User: The target is a GATA-type domain-containing protein from Pleosporales fungi, possibly just one domain of it, and the binder is an antibody Fv.

Target sequence: MASESHQHSKEPSNPNASESPFKVTMQYDPQGEWTLHRLESATSFGCGQCNKQKKAKLVATRHGQWDDLCCNGCYGLLLSKGK

Starting antibody: VH: QVQLQQSAAELARPGASVKMSCKASGYIFTIFGMHWIKQRPGQGLEWIGYIDPGAGETEYNQKFRDKTTLTADKSSSTAYMQLSSLTSEDSAVYYCARDIDYDTGMYYWGQGTLVTVSA VL: QAVVTQESALTTSPGETVTLTCRSSTGAVTEDNAANWVQEKPDHLFTGLIGGTDDRVPGVPARFSGSLIGDKAALTITGAQTEDEAIYFCALWHEGSWVFGGGTKLTVL

Here is the predicted structure of the unmutated complex.
């Protein structure tokens, strides 16, 4: 009944999700296969979509997996194309 | 295409408050952050702060923390900046600018809102 | 507070390569400063060019490139065009704040 206080918590939405190698402070609502995460601090990672090194607080995972990451720029483009 | 449409110029008295808007279109508002920047003639640019509309999180330049309030309305895809306790030093053009990744910058800019504070 | 310093003015000619620099008072500019380059044309028309040191904004001409050179961030315009006459600002990320340089006025003669 009074569960709205937990709708914005950082809980995994996929029970098969791998553990994050980074400290996640917020998880956005999933969009299809993709979940955007906010990290505690700007973090270096490679984006599997554009193949560039990024330093950012936002990173997306596909199917809850942290081994093939997507930067926020590419995530936005993927959502635009997916309608 | 990404577009940021800012609200009209403001004329205000010292001590008053103004609230300006930045309406976004051409992208999903909640997945990109919004920066605010101040430009005074001859003084260059100053970064005011940032809001993540999806998370509702803000960060401020310490200089502006007690001067400004950044908010966003997801349903209208609009970011807002309120300036309080206006002085002549607040007379400036204020810009919103969208990022792509939090730390990568200010990529798409609005046209600016002129604020004039006059006794 | 960090101070970000740019050349006040530079002059080039169409077809020439010109490099604008961006220096931090706190030390060498690195990838952690996520250097941004923004162009201002008349009537307060601002266009982002480069973010994250070397990431070109979609739609920006390929003649614009960003890099780190020595202790500074750099914007290089390879084959300058007359329409590149503008003011160019850099911004560096310093511990929770973006800090803008004073801007470089580029004249293309």
């Amino acid at each position: 009944m009074a569960s709205e206080s937990h709708q914005h918590s950082k809980e995994p939405s996929n029970p098969n999700a791998s553990e994050s190698p980074f400290k996640v402070t917020m998880q956005y609502d999933p969009q299809g296969e993709w979940t955007l995460h906010r990290l505690e601090s700007a973090t270096s990672f490679g984006c599997g979509q554009c193949n560039k090194q990024k330093k950012a607080k936002l990173v997306a995972t596909r199917h809850g997996q942290w081994d093939d990451l997507c930067c926020n720029g590419c995530y936005g483009l993927l959502l635009s194309k997916g309608k | 295409q990404v577009q940021l449409q800012q609200s009209a110029a403001e004329l205000a008295r010292p001590g008053a408050s103004v609230k300006m808007s930045c309406k976004a279109s051409g992208y999903i508002f909640t997945i990109f952050g919004m920066h605010w920047i101040k430009q005074r003639p001859g003084q260059g640019l100053e970064w005011i702060g940032y809001i993540d509309p999806g998370a509702g999180e803000t960060e401020y330049n310490q200089k502006f923390r007690d001067k400004t309030t950044l908010t966003a309305d997801k349903s209208s895809s609009t970011a807002y900046m309120q300036l309080s306790s206006l002085t002549s030093e607040d007379s400036a053009v204020y810009y919103c600018a969208r990022d792509i990744d939090y730390d990568t910058g200010m990529y798409y800019w609005g046209q600016g809102t002129l604020v004039t504070v006059s006794a | 507070q960090a101070v970000v310093t740019q050349e006040s003015a530079l002059t080039t000619s169409p077809g020439e390569t010109v490099t604008l620099t961006c220096r931090s008072s706190t030390g060498a500019v690195t990838e952690d400063n996520a250097a941004n380059w923004v162009q201002e044309k008349p009537d307060h028309l601002f266009t982002g060019l480069i973010g994250g040191t070397d990431d070109r904004v979609p739609g920006v001409p390929a003649r614009f490139s960003g890099s780190l050179i020595g202790d500074k961030a750099a914007l290089t315009i390879t084959g300058a065009q007359t329409e590149d006459e503008a003011i160019y600002f850099c911004a560096l990320w310093h511990e929770g704040s973006w800090v803008f340089g004073g801007g470089t006025k580029l004249t293309v003669l």

Where is the site?

Expert: It spans strand residues Met26, Leu36, Arg38, Lys52, Lys54, Lys55, Ala56 and Leu58, loop residues Tyr28, Lys57 and Cys71, and helical residues Asn72, Gly73, Tyr75, Gly76 and Leu79. Target residues have no prefix, while H: and L: mark the antibody's heavy and light chains, each numbered sequentially. All structures and binding changes here are calculated, and only experiments could confirm them.

User: What does H:F32Q + H:A55F + H:E57R + H:D101T do?

Expert: Computed binding is essentially unchanged. Neither version settles reliably on the target, so there are no contacts to compare. The starting antibody remains the parent sequence, the best so far, on which each step builds.

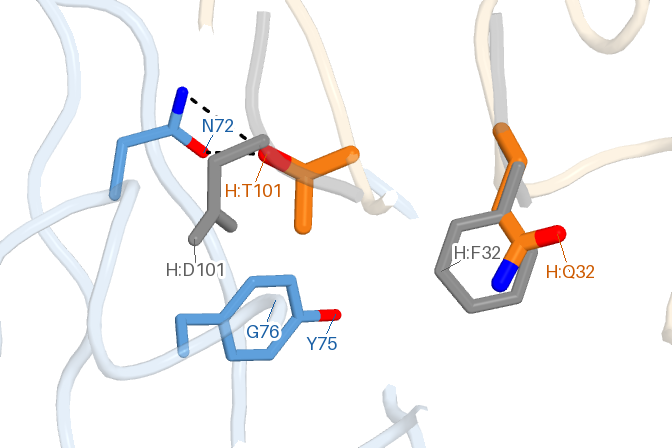
H:D101T and H:F32Q near Asn72, Tyr75 and Gly76, with the old binder laid onto the new pose, old side chains gray, new ones orange and target residues blue. These views use one predicted model apiece and draw its polar contacts as dashes; the discussion ignores those that don't recur across predictions.

User: And H:E59L + H:D101K + H:D103E + L:D32G?

Expert: This variant is predicted to bind more weakly and is dropped. With its placement still uncertain, contacts cannot say why.

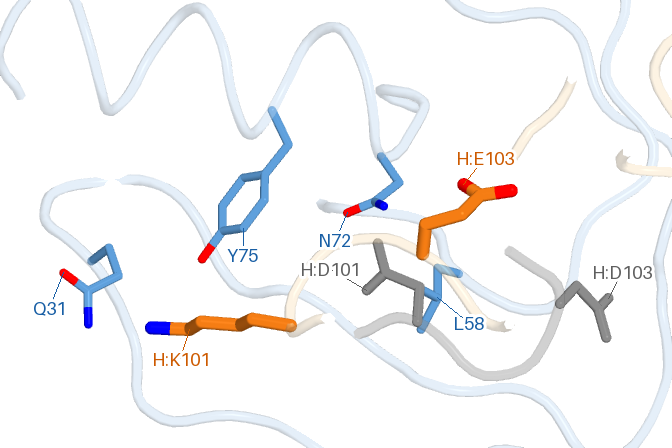
H:D101K and H:D103E near Gln31, Leu58, Asn72 and Tyr75, old binder overlaid on the new pose.

User: What about H:I31G + H:E59I + H:Y102R + H:D103M?

Expert: Computed binding goes down. Again there is no dependable pose to interpret, and the parent sequence stays.

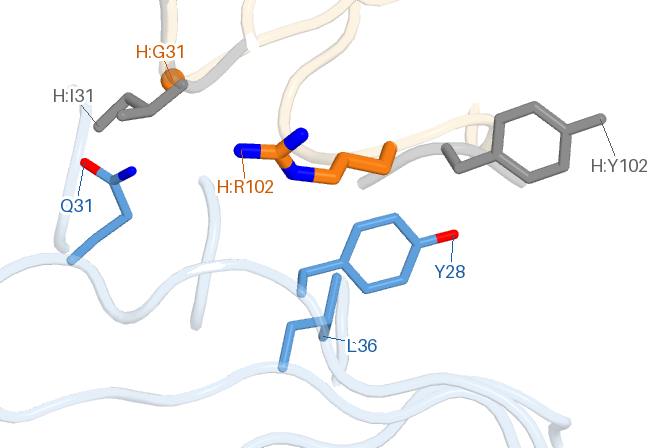
H:Y102R and H:I31G near Tyr28, Gln31 and Leu36, old binder overlaid on the new pose.

User: How does H:T30I + H:Y102D + H:D103S + H:M106S fare?

Expert: It is predicted to bind far more tightly and becomes the parent sequence. A well-defined pose appears. In CDR-H3, H:Asp102 rests against Ala56 and Leu58 and hydrogen-bonds to the backbone of Lys57 and Leu58, while its own backbone bonds to Asn72. H:Ser103 lies against Lys54 and Lys55, H:Ile30 in CDR-H1 meets Tyr28, and H:Ser106 makes no lasting contact. A short carboxylate plausibly suits the exposed backbone of this lysine-rich stretch, though the mutations cannot be credited separately.

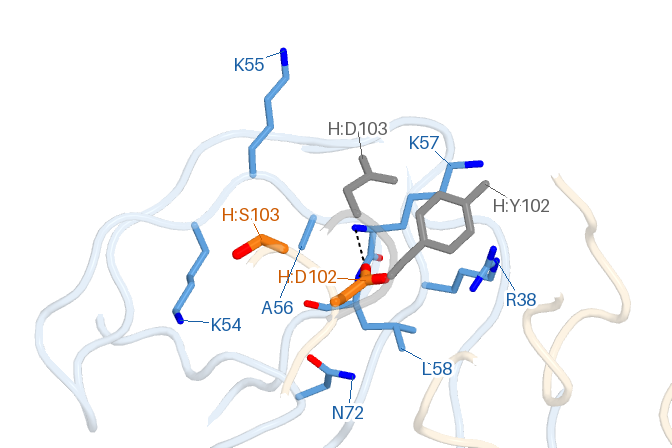
H:Y102D and H:D103S with Arg38, Lys54 through Leu58, and Asn72.

User: What comes of H:Y50S + H:G56T?

Expert: Computed binding goes up, so both are carried forward. Neither CDR-H2 position holds a steady target contact before or after, and H:Glu57 loses a salt bridge to Lys57. The contacts leave the gain unexplained.

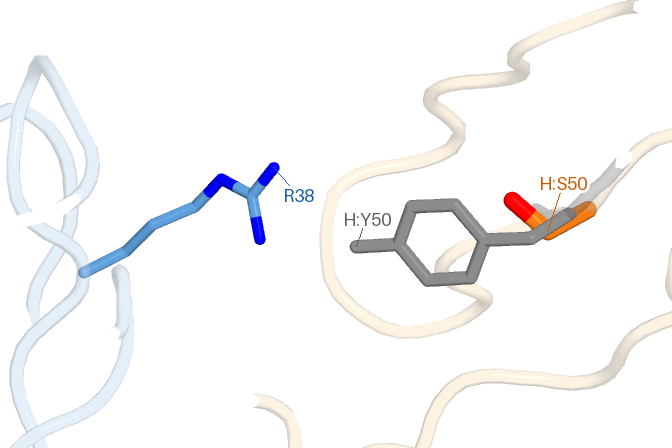
H:Y50S with Arg38.

User: And H:D102N + L:D32Y?

Expert: Expect a much weaker binder, which is not kept. H:Asn102 only grazes Leu58 and Asn72, without the aspartate's hydrogen bonds. In CDR-L1, L:Tyr32 loses a faint contact with Lys55, and L:Asp55 stops packing against Lys52. Asparagine is close to aspartate in size, suggesting that charge matters at H:102, although both mutations remove an acid.

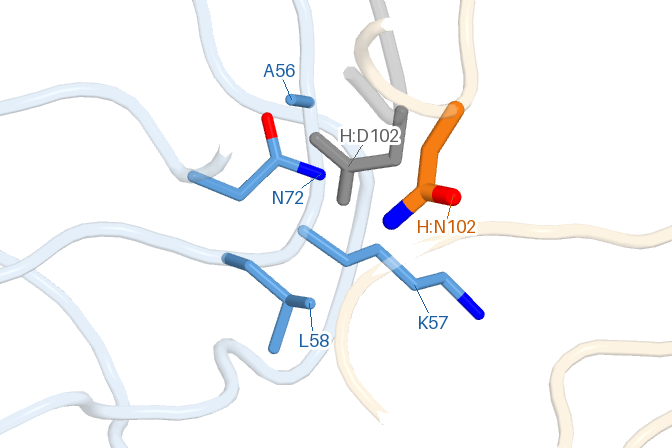
H:D102N with Ala56, Lys57, Leu58 and Asn72.

User: What happens with H:I28Y + H:F32R + H:D52S + H:S103Q?

Expert: Computed binding falls, and the parent sequence stands. H:Tyr28 still meets Leu79, but H:Arg32 trades the ring's packing against Asn72 and Gly73 for a hydrogen bond to the Asn72 backbone. H:Ser52 cannot keep the aspartate's salt bridge to Arg38. H:Gln103 leaves Lys54 and Lys55 and just brushes Ala42, while H:Asp102 loses Leu58 and its bond to Asn72. Any of these losses could contribute.

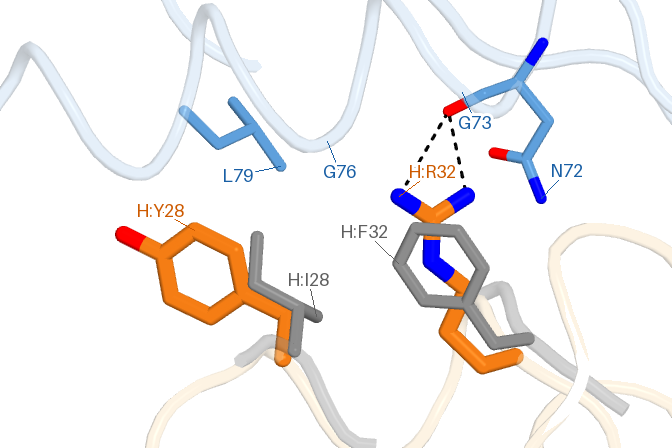
H:F32R and H:I28Y with Asn72, Gly73, Gly76 and Leu79.

User: How about H:A55S + H:T104P?

Expert: The pair is predicted to bind far more weakly and is discarded. H:Ser55 lies against Arg38 as alanine does, and neither residue at H:104 steadily touches the target. Yet H:Asp102 loses its bond to Asn72, and H:Ser103 leaves both lysines. Proline restricts the backbone and may bend CDR-H3 out of place.

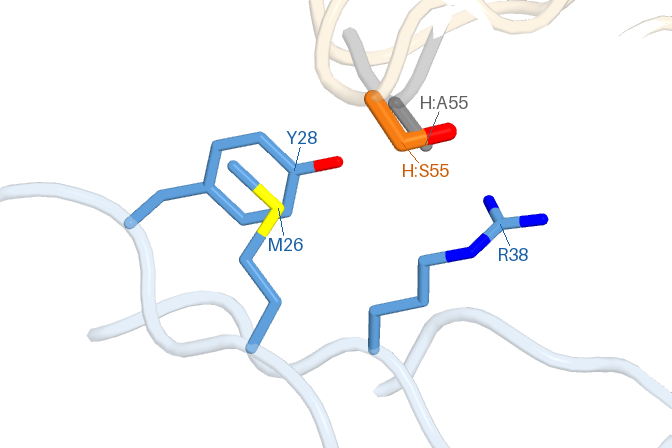
H:A55S with Met26, Tyr28 and Arg38.

User: What is the effect of H:I31V + H:D101S?

Expert: It is expected to be a weaker binder and is set aside. H:Val31 keeps isoleucine's contacts with Leu36 and Tyr75 but loses the backbone hydrogen bond to Asn72. H:Ser101 bonds to Asn72 in place of the aspartate's salt bridge to Lys54. H:Ser103 also leaves Lys55, while H:Asp52 gains packing against Arg38. The new contacts apparently do not repay those lost.

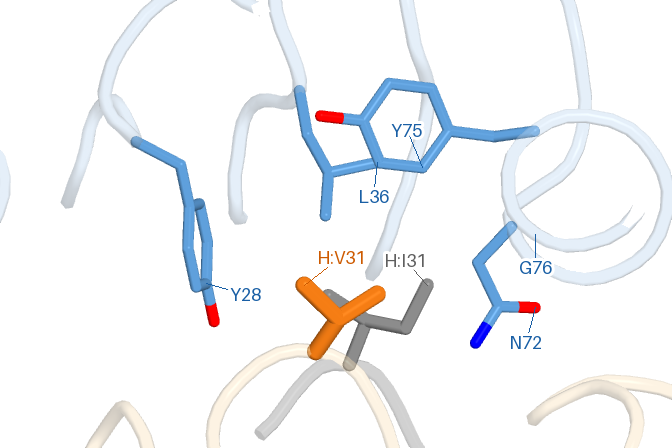
H:I31V with Tyr28, Leu36, Asn72, Tyr75 and Gly76.

User: And H:A55R + L:V57N?

Expert: Computed binding drops sharply and the pose becomes unreliable, so neither is kept. H:Ala55 sits against Arg38 in the parent sequence, where another arginine could bring crowding and charge repulsion. L:Val57 in CDR-L2 has no steady target contact, though an indirect effect is possible.

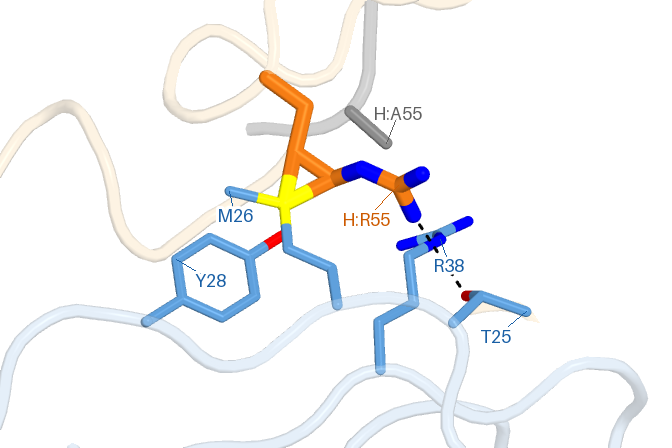
H:A55R with Thr25, Met26, Tyr28 and Arg38.

User: Where does H:I30V + H:S103E lead?

Expert: To weaker predicted binding, leaving the parent sequence in place. The pose shifts, with H:Val30 meeting His6 instead of Tyr28. H:Glu103 keeps Lys55 but not Lys54, and H:Asp102 loses Leu58 and its bond to Asn72. Glutamine at H:103 accompanies the same losses, so a longer side chain may displace its neighbor, even with a charge that complements lysine.

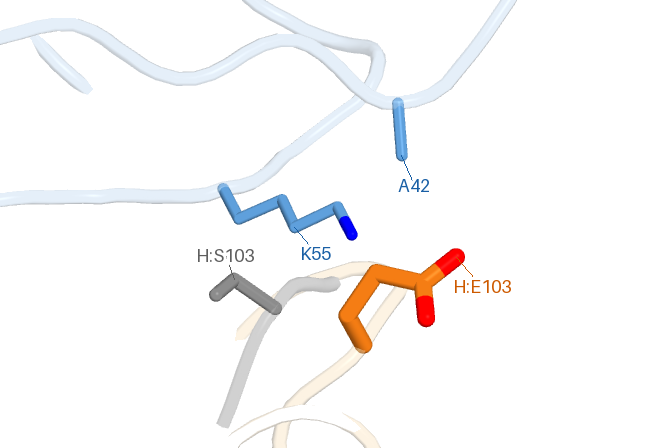
H:S103E with Ala42 and Lys55, old binder overlaid on the new pose.

User: What about H:I31E + H:G54S?

Expert: This is expected to be a far weaker binder, and it is dropped. No trustworthy pose remains. Glutamate probably suits the nonpolar surfaces of Leu36 and Tyr75 less well than isoleucine, and serine adds bulk where H:Gly54 skims Met26 and Tyr28.

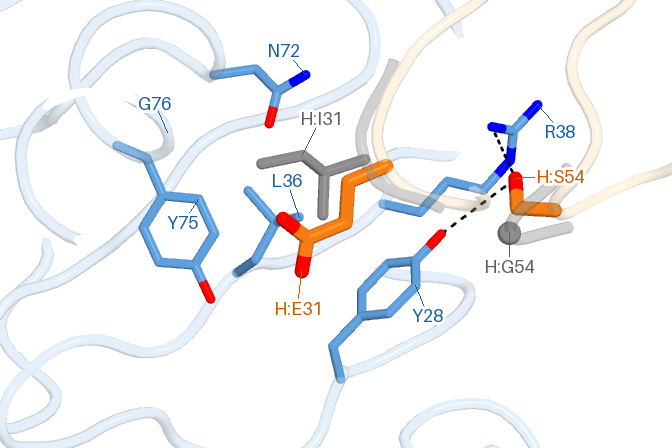
H:I31E and H:G54S with Tyr28, Leu36, Arg38, Asn72 and Tyr75.

User: And H:I28G + H:D101E + H:T104P + L:D32P?

Expert: Computed binding goes down steeply, so the parent sequence holds. The placement is too uncertain to single out a cause. Glycine removes the side chain facing Leu79, glutamate lengthens the partner of Lys54, and the prolines constrain their loops, one beside a light touch on Lys55.

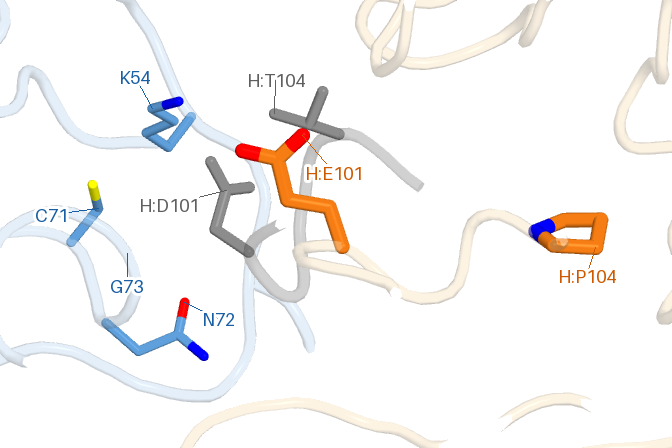
H:D101E and H:T104P near Lys54, Cys71, Asn72 and Gly73, variant overlaid on the earlier pose.

User: How does H:G54F + L:D32Y turn out?

Expert: It is predicted to bind more weakly and is not carried forward. H:Phe54 packs against Met26 and Tyr28, which glycine only skims, and H:Ile31 gains Tyr28. But L:Tyr32 again loses Lys55, and L:Asp55 again stops packing against Lys52. That repeat suggests L:D32Y disturbs the light chain's hold, possibly masking any benefit from the ring.

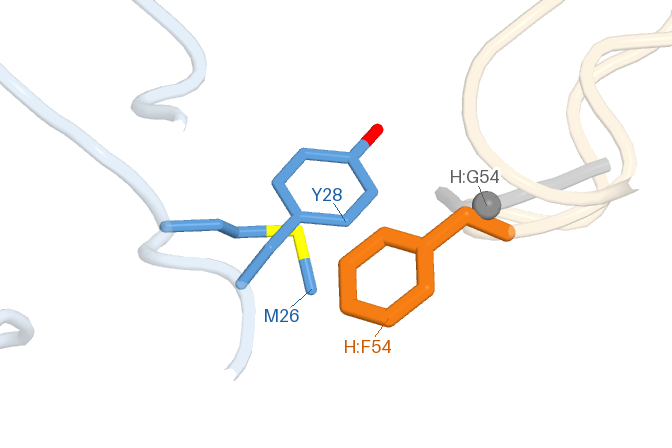
H:G54F with Met26 and Tyr28.

User: What does H:G54D + H:E57G + H:D101R + H:S103A give?

Expert: A large fall in computed binding, with no settled pose, so it is discarded. It removes the acids that pair with Arg38 and Lys54, putting a positive charge in place of the latter, which plausibly hurts on this basic surface. The changes beside Tyr28 and Lys55 may contribute too.

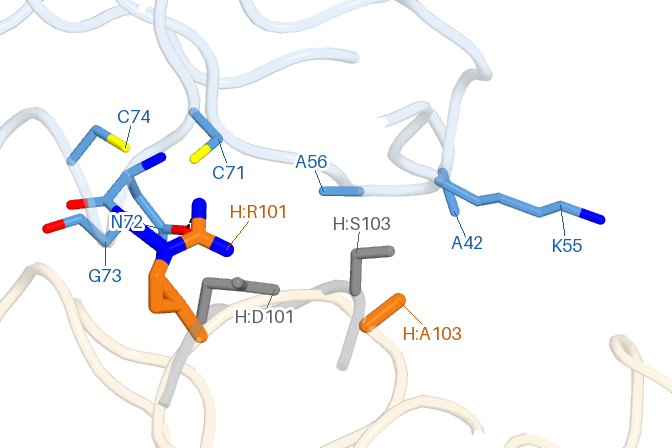
H:D101R and H:S103A with Ala42, Lys55, Ala56 and Cys71 through Cys74.

User: And H:G54D + L:D55V?

Expert: The result is expected to be a weaker binder and is passed over. H:Asp54 packs against Tyr28 and hydrogen-bonds to it, H:Ile28 and H:Ile30 reach His6, and H:Glu57 regains Lys57. However, L:Val55 in CDR-L2 hardly reaches Lys52, forfeiting the aspartate's packing and salt bridge. H:Ala55 also leaves Arg38, and H:Asp102 stops packing against Leu58. These losses seem to outweigh the gains.

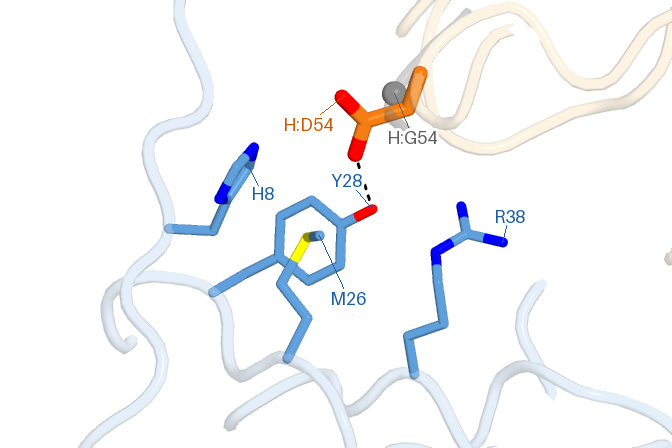
H:G54D with His8, Met26, Tyr28 and Arg38.

User: What does H:I28T do?

Expert: It is predicted to bind more tightly and becomes the parent sequence. Threonine rests against Leu79 just as isoleucine does, so that contact does not explain the gain. A smaller, more polar side chain that keeps its branching may suit this edge of the site.

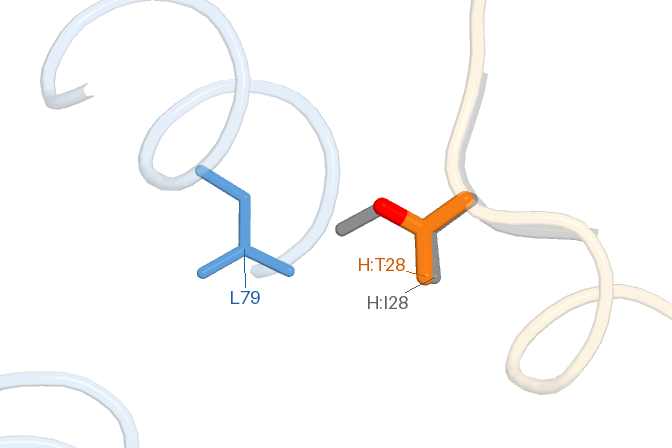
H:I28T with Leu79.

User: Which design is best overall?

Expert: The one combining H:I28T + H:T30I + H:Y50S + H:G56T + H:Y102D + H:D103S + H:M106S. It has a confidently modelled interface and is predicted to bind far more tightly than the start.

Its sequence: VH: QVQLQQSAAELARPGASVKMSCKASGYTFIIFGMHWIKQRPGQGLEWIGSIDPGATETEYNQKFRDKTTLTADKSSSTAYMQLSSLTSEDSAVYYCARDIDDSTGSYYWGQGTLVTVSA VL: QAVVTQESALTTSPGETVTLTCRSSTGAVTEDNAANWVQEKPDHLFTGLIGGTDDRVPGVPARFSGSLIGDKAALTITGAQTEDEAIYFCALWHEGSWVFGGGTKLTVL

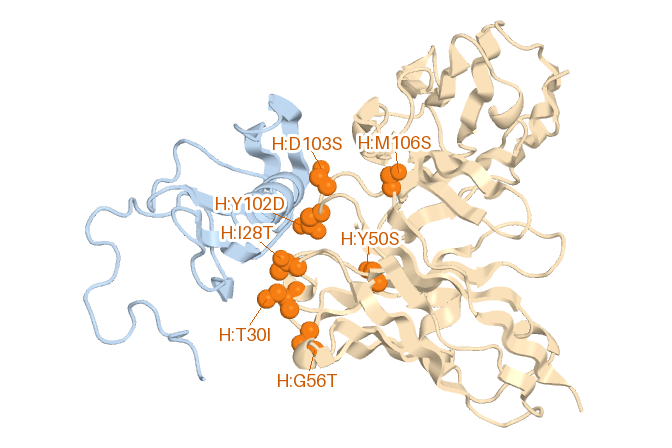
The whole final complex, target pale blue and binder pale orange, with side chains that differ from the start as orange spheres.

User: So what does this target want from a binder?

Expert: The predictions favor acids facing its basic residues: H:Asp52 and H:Glu57 at Arg38, H:Asp101 at Lys54, and L:Asp55 at Lys52. They favor aspartate at H:102 to grip the backbone of Lys57 and Leu58, with a small serine at H:103 fitting against Lys54 and hydrogen-bonding to the Lys55 backbone.

CDR-H1 supplies mostly nonpolar packing: H:Ile30 on Tyr28, H:Ile31 on Leu36 and Tyr75, and H:Phe32 on Asn72, Gly73 and Gly76, with the more polar H:Thr28 on Leu79. A compact H:Ala55 fits beside Arg38.

The predictions argue against removing those acids, placing arginine near Arg38 or Lys54, charging H:31, lengthening H:103, or putting proline at H:104 or tyrosine at L:32. No replacement of H:Gly54 comes out ahead either. Only H:I28T is tested alone, so the other preferences are inferred from mutations made together.